Engineer: The binder covers a mostly helical surface of a Mycobacterium response regulator transcription factor, a hydrophobic patch with a polar rim. It is a minibinder of 63 residues.

Target sequence: LYAAAAEDAGAELARTDHPGEAIRHLNSAFDTYLQHEAITDARRVGRELRLLGVQRRIVRRPRPKTGWDSLTNSELKVVSLIAQGDSNRSVATQLHLSLYTVKNHVHNVFSKLGINSRAQLAQLMRGPG

Starting binder: SNLSPEDKAALEELRAQLAFLKGNQDPFMEALRRRGYSPEELAKIKEYMFKTLDEMDAILDAQ

Predicted structure:
């Protein structure tokens, strides 16, 4: 079942005065968006459900301690800017963070991903040798 | 060489970070997608990552 199709169906049913059926489709879309951690989409559907008298809360699961899903939104934003070629200083300016905070975020990101030193990164660049 | 030893080391470190991200691009892109990045934003990040690595390789090869 495709979440966007359910959302579109629910929105049309709400516009044509079928609120009970609209709620069913929108709840299905909301659940599917949450299952896939598409939080922005879940929020949008949640607002439409609220207009129909249904309150849904976004229940976030605890973040894992390691791996890609363990990165905070700030950490992931830092990494996304680095991926685009931004220097640590440019990232600090764009995010209104100190250079120290950016460097700490970079360290935490690679530690959480299992690369916990710059020596490990440098060794990967040189090969096993 | 046109780069100081300090600047070359910094560039090599960034190159390593980008190579790691490129080598792990599928889980990296999925993590961004889950946090609300649009398909257009994901494509842009990926394109710039490849371009930046190519530019760094060219600079380092010239050393």

Analyst: All structures and outcomes here are computed, not measured. The binder's first helix lies across target Trp68, Leu76, Val79, Ala83 and Phe110, while its second meets Ala83, Gln84 and Gly85.

Engineer: Does E13Y+R15N+Q17E+F20L improve predicted binding?

Analyst: No, it makes it far worse, with no reliable placement. Binder Gln17 and Phe20 normally rest on target Phe110, so adding charge and removing a ring there may both hurt. Positions 13 and 15 start with little contact.

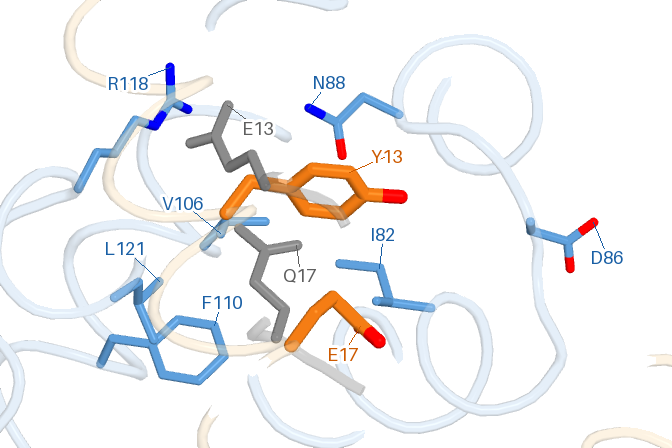
E13Y and Q17E overlaid on the earlier pose near target Phe110 and Leu121, with old side chains gray, new ones orange and target residues blue. These views use one predicted model apiece and draw its polar contacts as dashes; the text goes by what most predictions agree on, which may be fewer bonds.

Engineer: Is E13D+F20I+P27A+R34N worth pursuing?

Analyst: No, it is predicted to bind much worse, and its position is uncertain. It alters binder Phe20, Pro27 against target Trp68, and Arg34, which pairs with target Asp69. Any of these could be responsible.

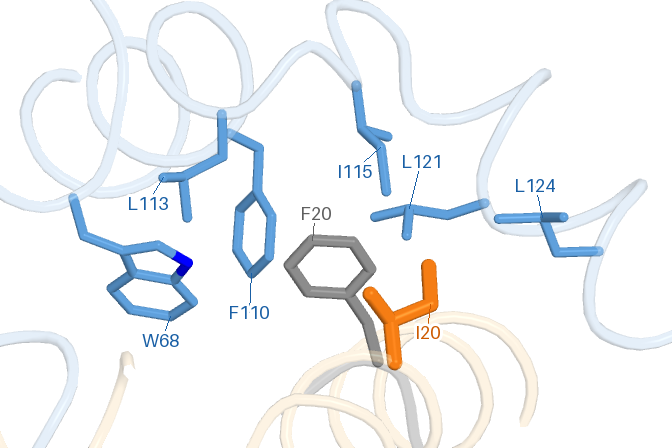
F20I overlaid on the earlier pose, with target Phe110, Leu113 and Ile115.

Engineer: Is E13Y+R15F+A31F+R33K likely to gain or lose affinity?

Analyst: It is predicted to lose a great deal, with no dependable complex. Of these binder residues, only Ala31 sits firmly against the target, at Trp68 and Leu76. A ring may not fit there, though that swap isn't isolated.

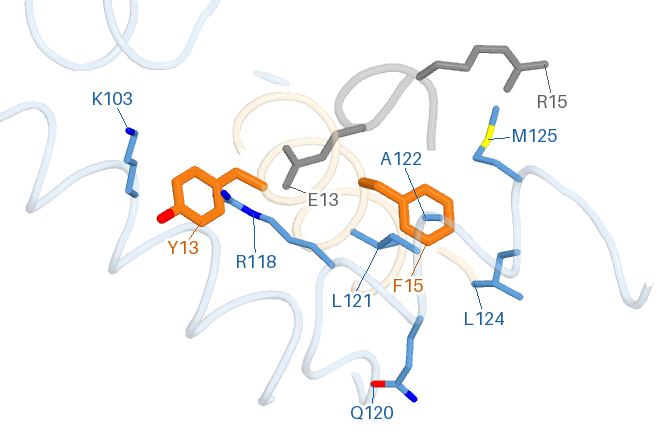
E13Y and R15F overlaid on the earlier pose near target Leu121, Leu124 and Met125.

Engineer: Does R35W make the binder stick better?

Analyst: No, predicted binding falls sharply and the docking becomes unclear. Although near the like charge of target Arg63, binder Arg35 hydrogen-bonds to Asn73 and the Leu71 backbone and leans on Leu76. Rigid tryptophan probably cannot reproduce that reach.

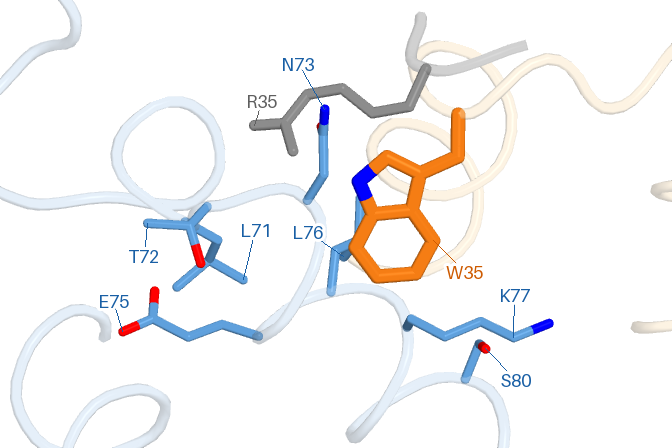
R35W overlaid on the earlier pose, with target Leu71, Asn73 and Leu76.

Engineer: In a word or two, what does F28L+A31L+L32H+T52K do?

Analyst: Steep predicted decline. No trustworthy arrangement emerges. Binder Phe28, Ala31 and Leu32 together cover target Trp68, Leu76, Val79 and Ala83, so reshaping them and adding polarity plausibly spoils the fit. Lysine also replaces Thr52 beside target Gly85.

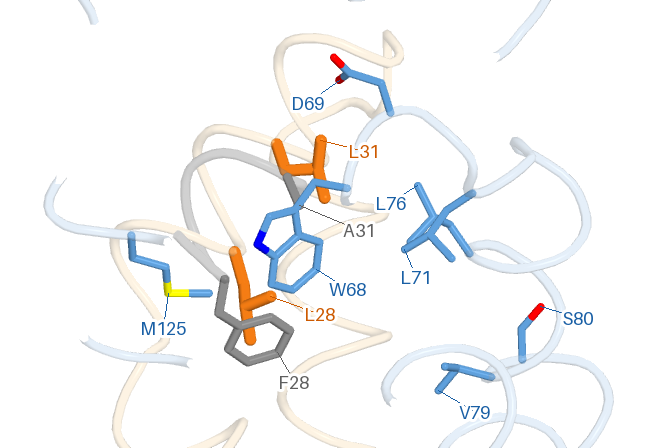
F28L and A31L beside target Trp68, Leu76 and Val79.

Engineer: Does L18R+Y37F+Y48A+T52I improve binding?

Analyst: No, the prediction is far worse, without a settled pose. Binder Leu18, on target Ala83, becomes charged, and loop residue Tyr37 loses the hydroxyl that bonds to Ser80. Positions 48 and 52 also change beside target Gln84 and Gly85, so the cause is unresolved.

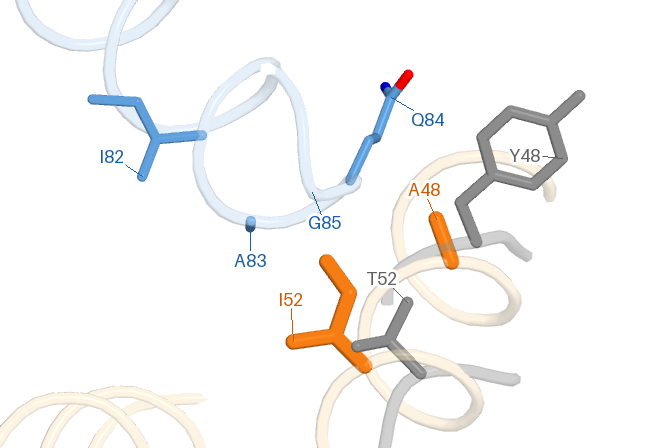
T52I and Y48A near target Gln84 and Gly85.

Engineer: Is A16Y+N24Y+P27I+Y48F worth pursuing?

Analyst: No, expected binding is much weaker, and the binder cannot be placed with confidence. Tyrosine may crowd target Leu121 and Met125, where binder Ala16 sits. The swaps at 24 and 27, near target Trp68, or at 48 could also contribute.

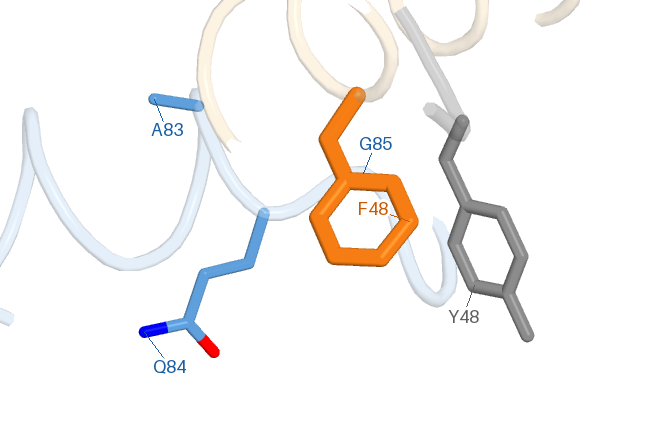
Y48F beside target Ala83, Gln84 and Gly85.

Engineer: Would R34H gain or lose affinity?

Analyst: It is expected to lose heavily, leaving the binding mode in doubt. Histidine is shorter and mostly neutral, so it probably cannot sustain binder Arg34's salt bridge to target Asp69.

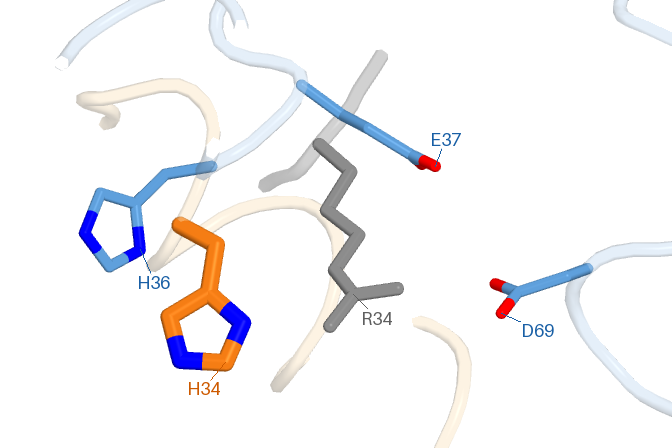
R34H overlaid on the earlier pose, with target His36, Glu37 and Asp69.

Engineer: Does E13H make it stick better?

Analyst: Yes, predicted binding improves greatly, making this the best design so far. Binder Glu13 has no stable partner, whereas histidine lies along target Leu124 to Gly127 and hydrogen-bonds to the backbone of Leu124 and Arg126. The gain comes despite losing binder Met49's backbone bond to Ala83 and Thr52's contact with Gly85.

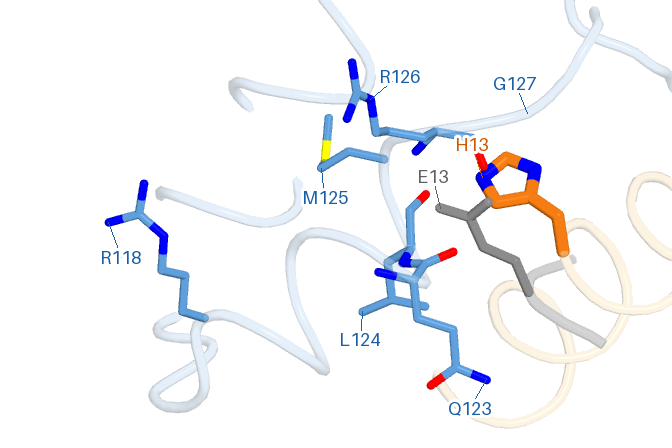
E13H beside target Leu124, Met125, Arg126 and Gly127.

Engineer: With His13 carried forward, what is the short verdict on Q17M+L18I+F20Y+Y37F?

Analyst: Large predicted decline. The pose is unreliable. Binder Gln17 now hydrogen-bonds to the target Leu124 backbone, which methionine's side chain cannot do. Leu18 on target Ile82 and Phe20 also change, while Tyr37 by now only grazes the target.

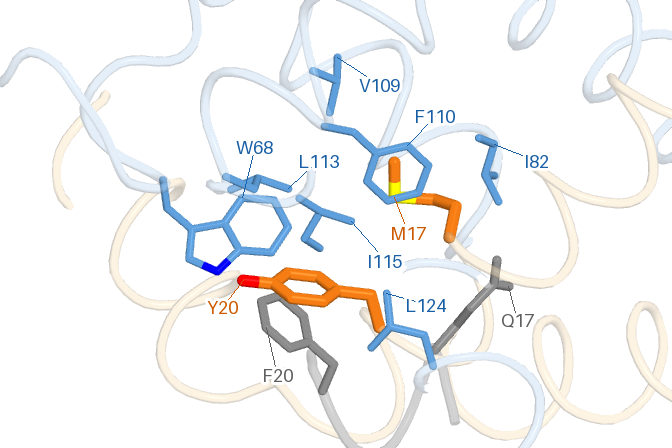
F20Y and Q17M among target Ile82, Phe110, Leu113 and Leu124.

Engineer: Does F20Y alone improve binding?

Analyst: No, it is predicted to be far worse, with no convincing fit. Binder Phe20 nestles against target Phe110, Leu113 and Ile115. That hydrophobic site may offer an added hydroxyl neither room nor a partner.

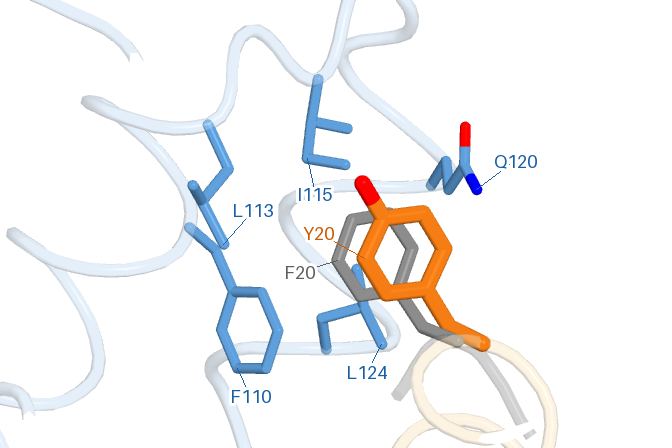
F20Y overlaid on the earlier pose, with target Phe110, Leu113 and Ile115.

Engineer: Is A16L+L18W+R34Q+Y37F worth pursuing?

Analyst: No, modelled binding is much worse and the placement doubtful. Neutral glutamine cannot form a salt bridge with target Asp69. Extra bulk at binder positions 16 and 18, against target Gln123 and Ile82, may also hurt.

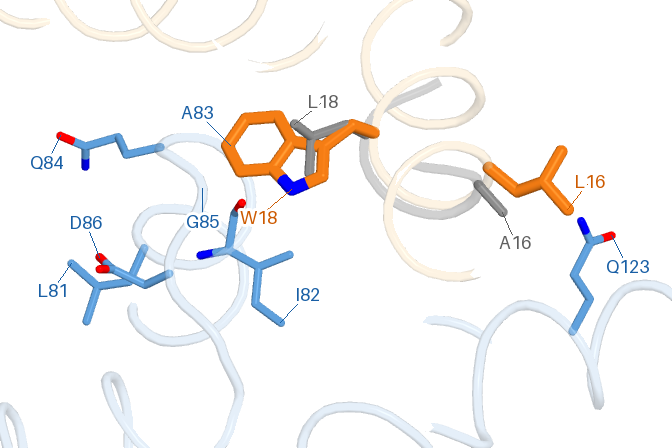
A16L and L18W overlaid on the earlier pose near target Ile82, Ala83 and Gln123.

Engineer: Is H13I likely to gain or lose affinity?

Analyst: Likely neither; predicted affinity holds, and His13 stays. Isoleucine gives up histidine's hydrogen bonds and touches only target Met125, but binder Ala16 gains contact with Leu124 and Met125, and Thr52 with Gly85. Those bonds therefore look dispensable, and removing glutamate may explain part of the earlier gain.

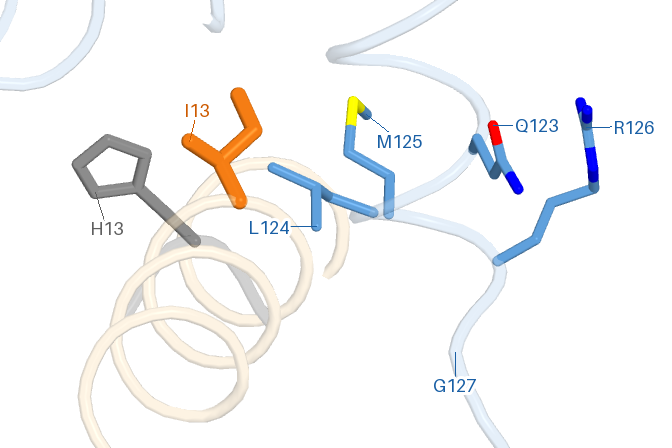
H13I beside target Leu124, Met125 and Arg126.

Engineer: Does R34M make it stick better?

Analyst: No, predicted binding drops steeply, with no clear docking. Methionine keeps much of binder Arg34's length but has no charge, which suggests that pairing with target Asp69 is what counts.

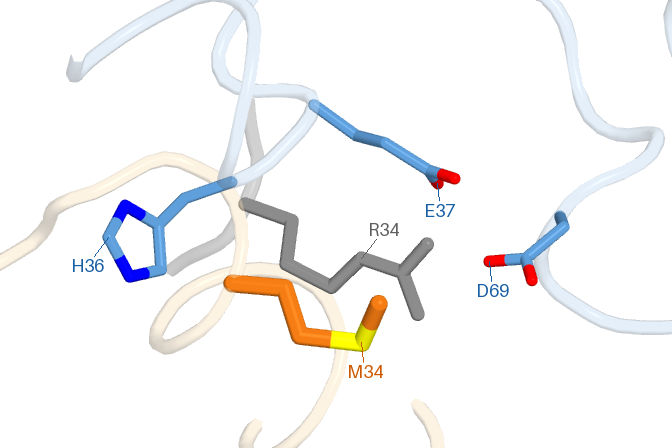
R34M overlaid on the earlier pose, with target His36, Glu37 and Asp69.

Engineer: Briefly, what follows from A31E+Y48M+M49I+T52I?

Analyst: Major predicted decline. The complex is poorly defined. Replacing binder Ala31 puts a charge against target Trp68 and Leu76, a plausible cost, but the second-helix swaps facing Ala83 to Gly85 may share the blame.

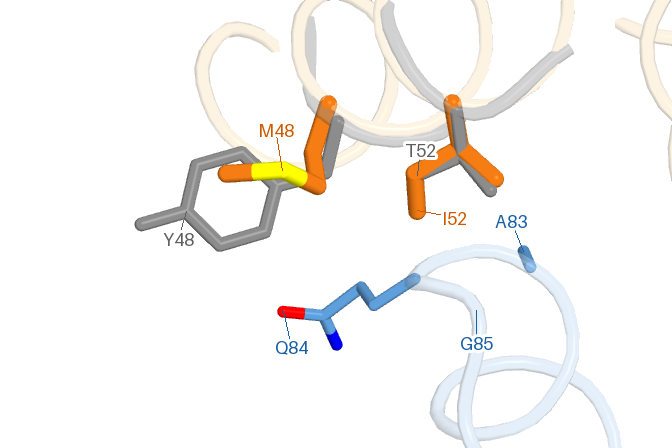
Y48M and T52I overlaid on the earlier pose near target Ala83, Gln84 and Gly85.

Engineer: Does L14H improve binding?

Analyst: Yes, it is predicted to, and becomes the best design so far. Like binder Leu14, histidine touches target Gly85, but it adds a hydrogen bond to the Ile82 backbone, which may explain the gain. Elsewhere, binder Arg35 and Gly36 make backbone hydrogen bonds to target His36, and Thr52 regains Gly85.

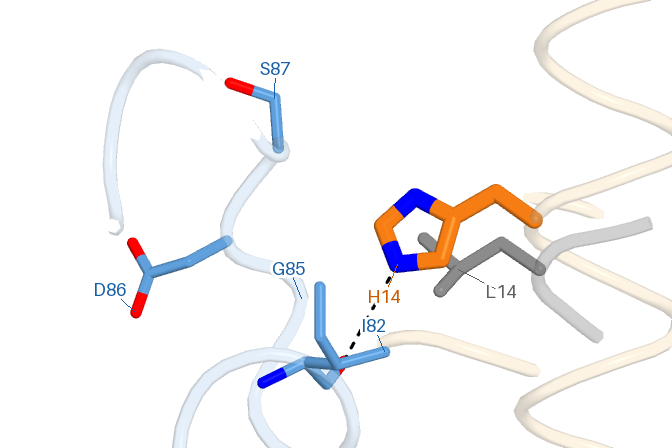
L14H beside target Ile82, Gly85 and Asp86.

Engineer: With His13 and His14 both present, is F20Y worth pursuing?

Analyst: No, it is again predicted to bind far worse. The binder shifts, and position 20 leaves target Phe110, Leu113 and Leu124 for Arg24. This again suggests the hydrophobic site disfavors a hydroxyl.

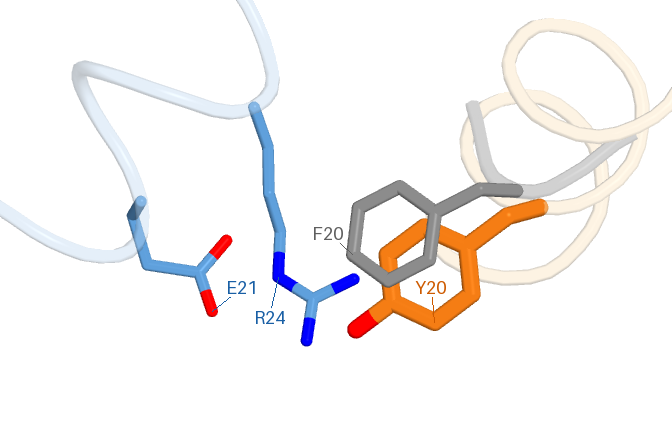
F20Y with target Glu21 and Arg24, the old binder overlaid on the new pose.

Engineer: Would A9E+L21F+R34K+Y48T gain or lose affinity?

Analyst: It is predicted to gain, and all these swaps are kept. Binder Phe21 retains leucine's contacts with target Val79 and Ala83 and also reaches Trp68 and Phe110. Lys34 preserves the Asp69 salt bridge, Thr48 still meets Gln84, and Glu9 has no lasting contact.

Binder His13 adds a bond to the target Ala122 backbone, while the bonds to His36 and Leu18's contact with Ile82 disappear. Fuller packing by Phe21 is an attractive explanation, but no variant isolates it.

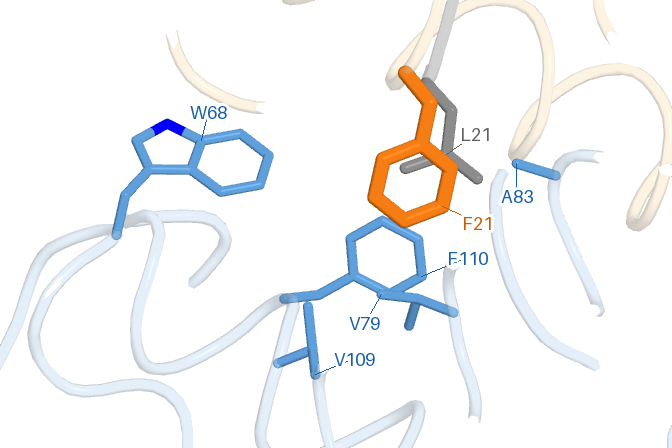
L21F among target Trp68, Val79, Ala83 and Phe110.

Engineer: Which design is best overall?

Analyst: The one carrying A9E+E13H+L14H+L21F+R34K+Y48T. It has a confidently modelled interface and is predicted to bind far better than the start.

Final binder: SNLSPEDKEALEHHRAQLAFFKGNQDPFMEALRKRGYSPEELAKIKETMFKTLDEMDAILDAQ

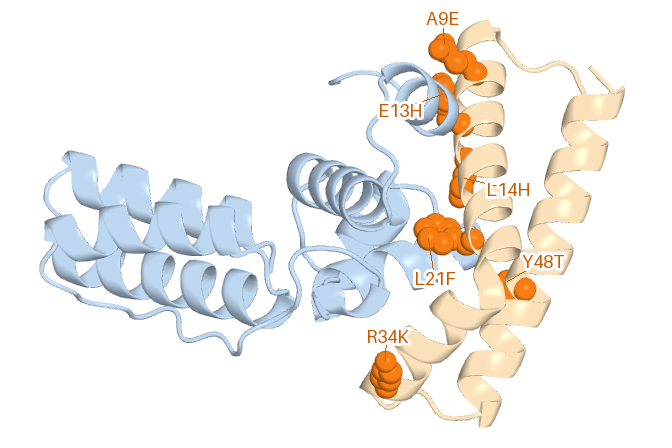
The whole final complex, with the target pale blue, the binder pale orange and side chains that differ from the start as orange spheres.

Engineer: What does this target want from a binder?

Analyst: The predictions favor a hydrophobic center on the first helix. Binder Phe20 covers target Phe110, Leu113 and Ile115, while Phe21 and Phe28 span Trp68, Val79 and Ala83. Small Ala31 and nonpolar Leu32 sit against Leu76. Of these, only Phe20 is tested alone.

At one edge, they favor arginine or lysine at binder position 34 for target Asp69, and Arg35 for Asn73 and the Leu71 backbone. At the other, they favor histidine or isoleucine at 13, and histidine at 14 to reach the Ile82 backbone.

The clearest things to avoid are tyrosine at 20, an uncharged side chain at 34, tryptophan at 35 and glutamate at 13. Bulk or charge at 31 also looks risky, though that evidence comes only from combined swaps.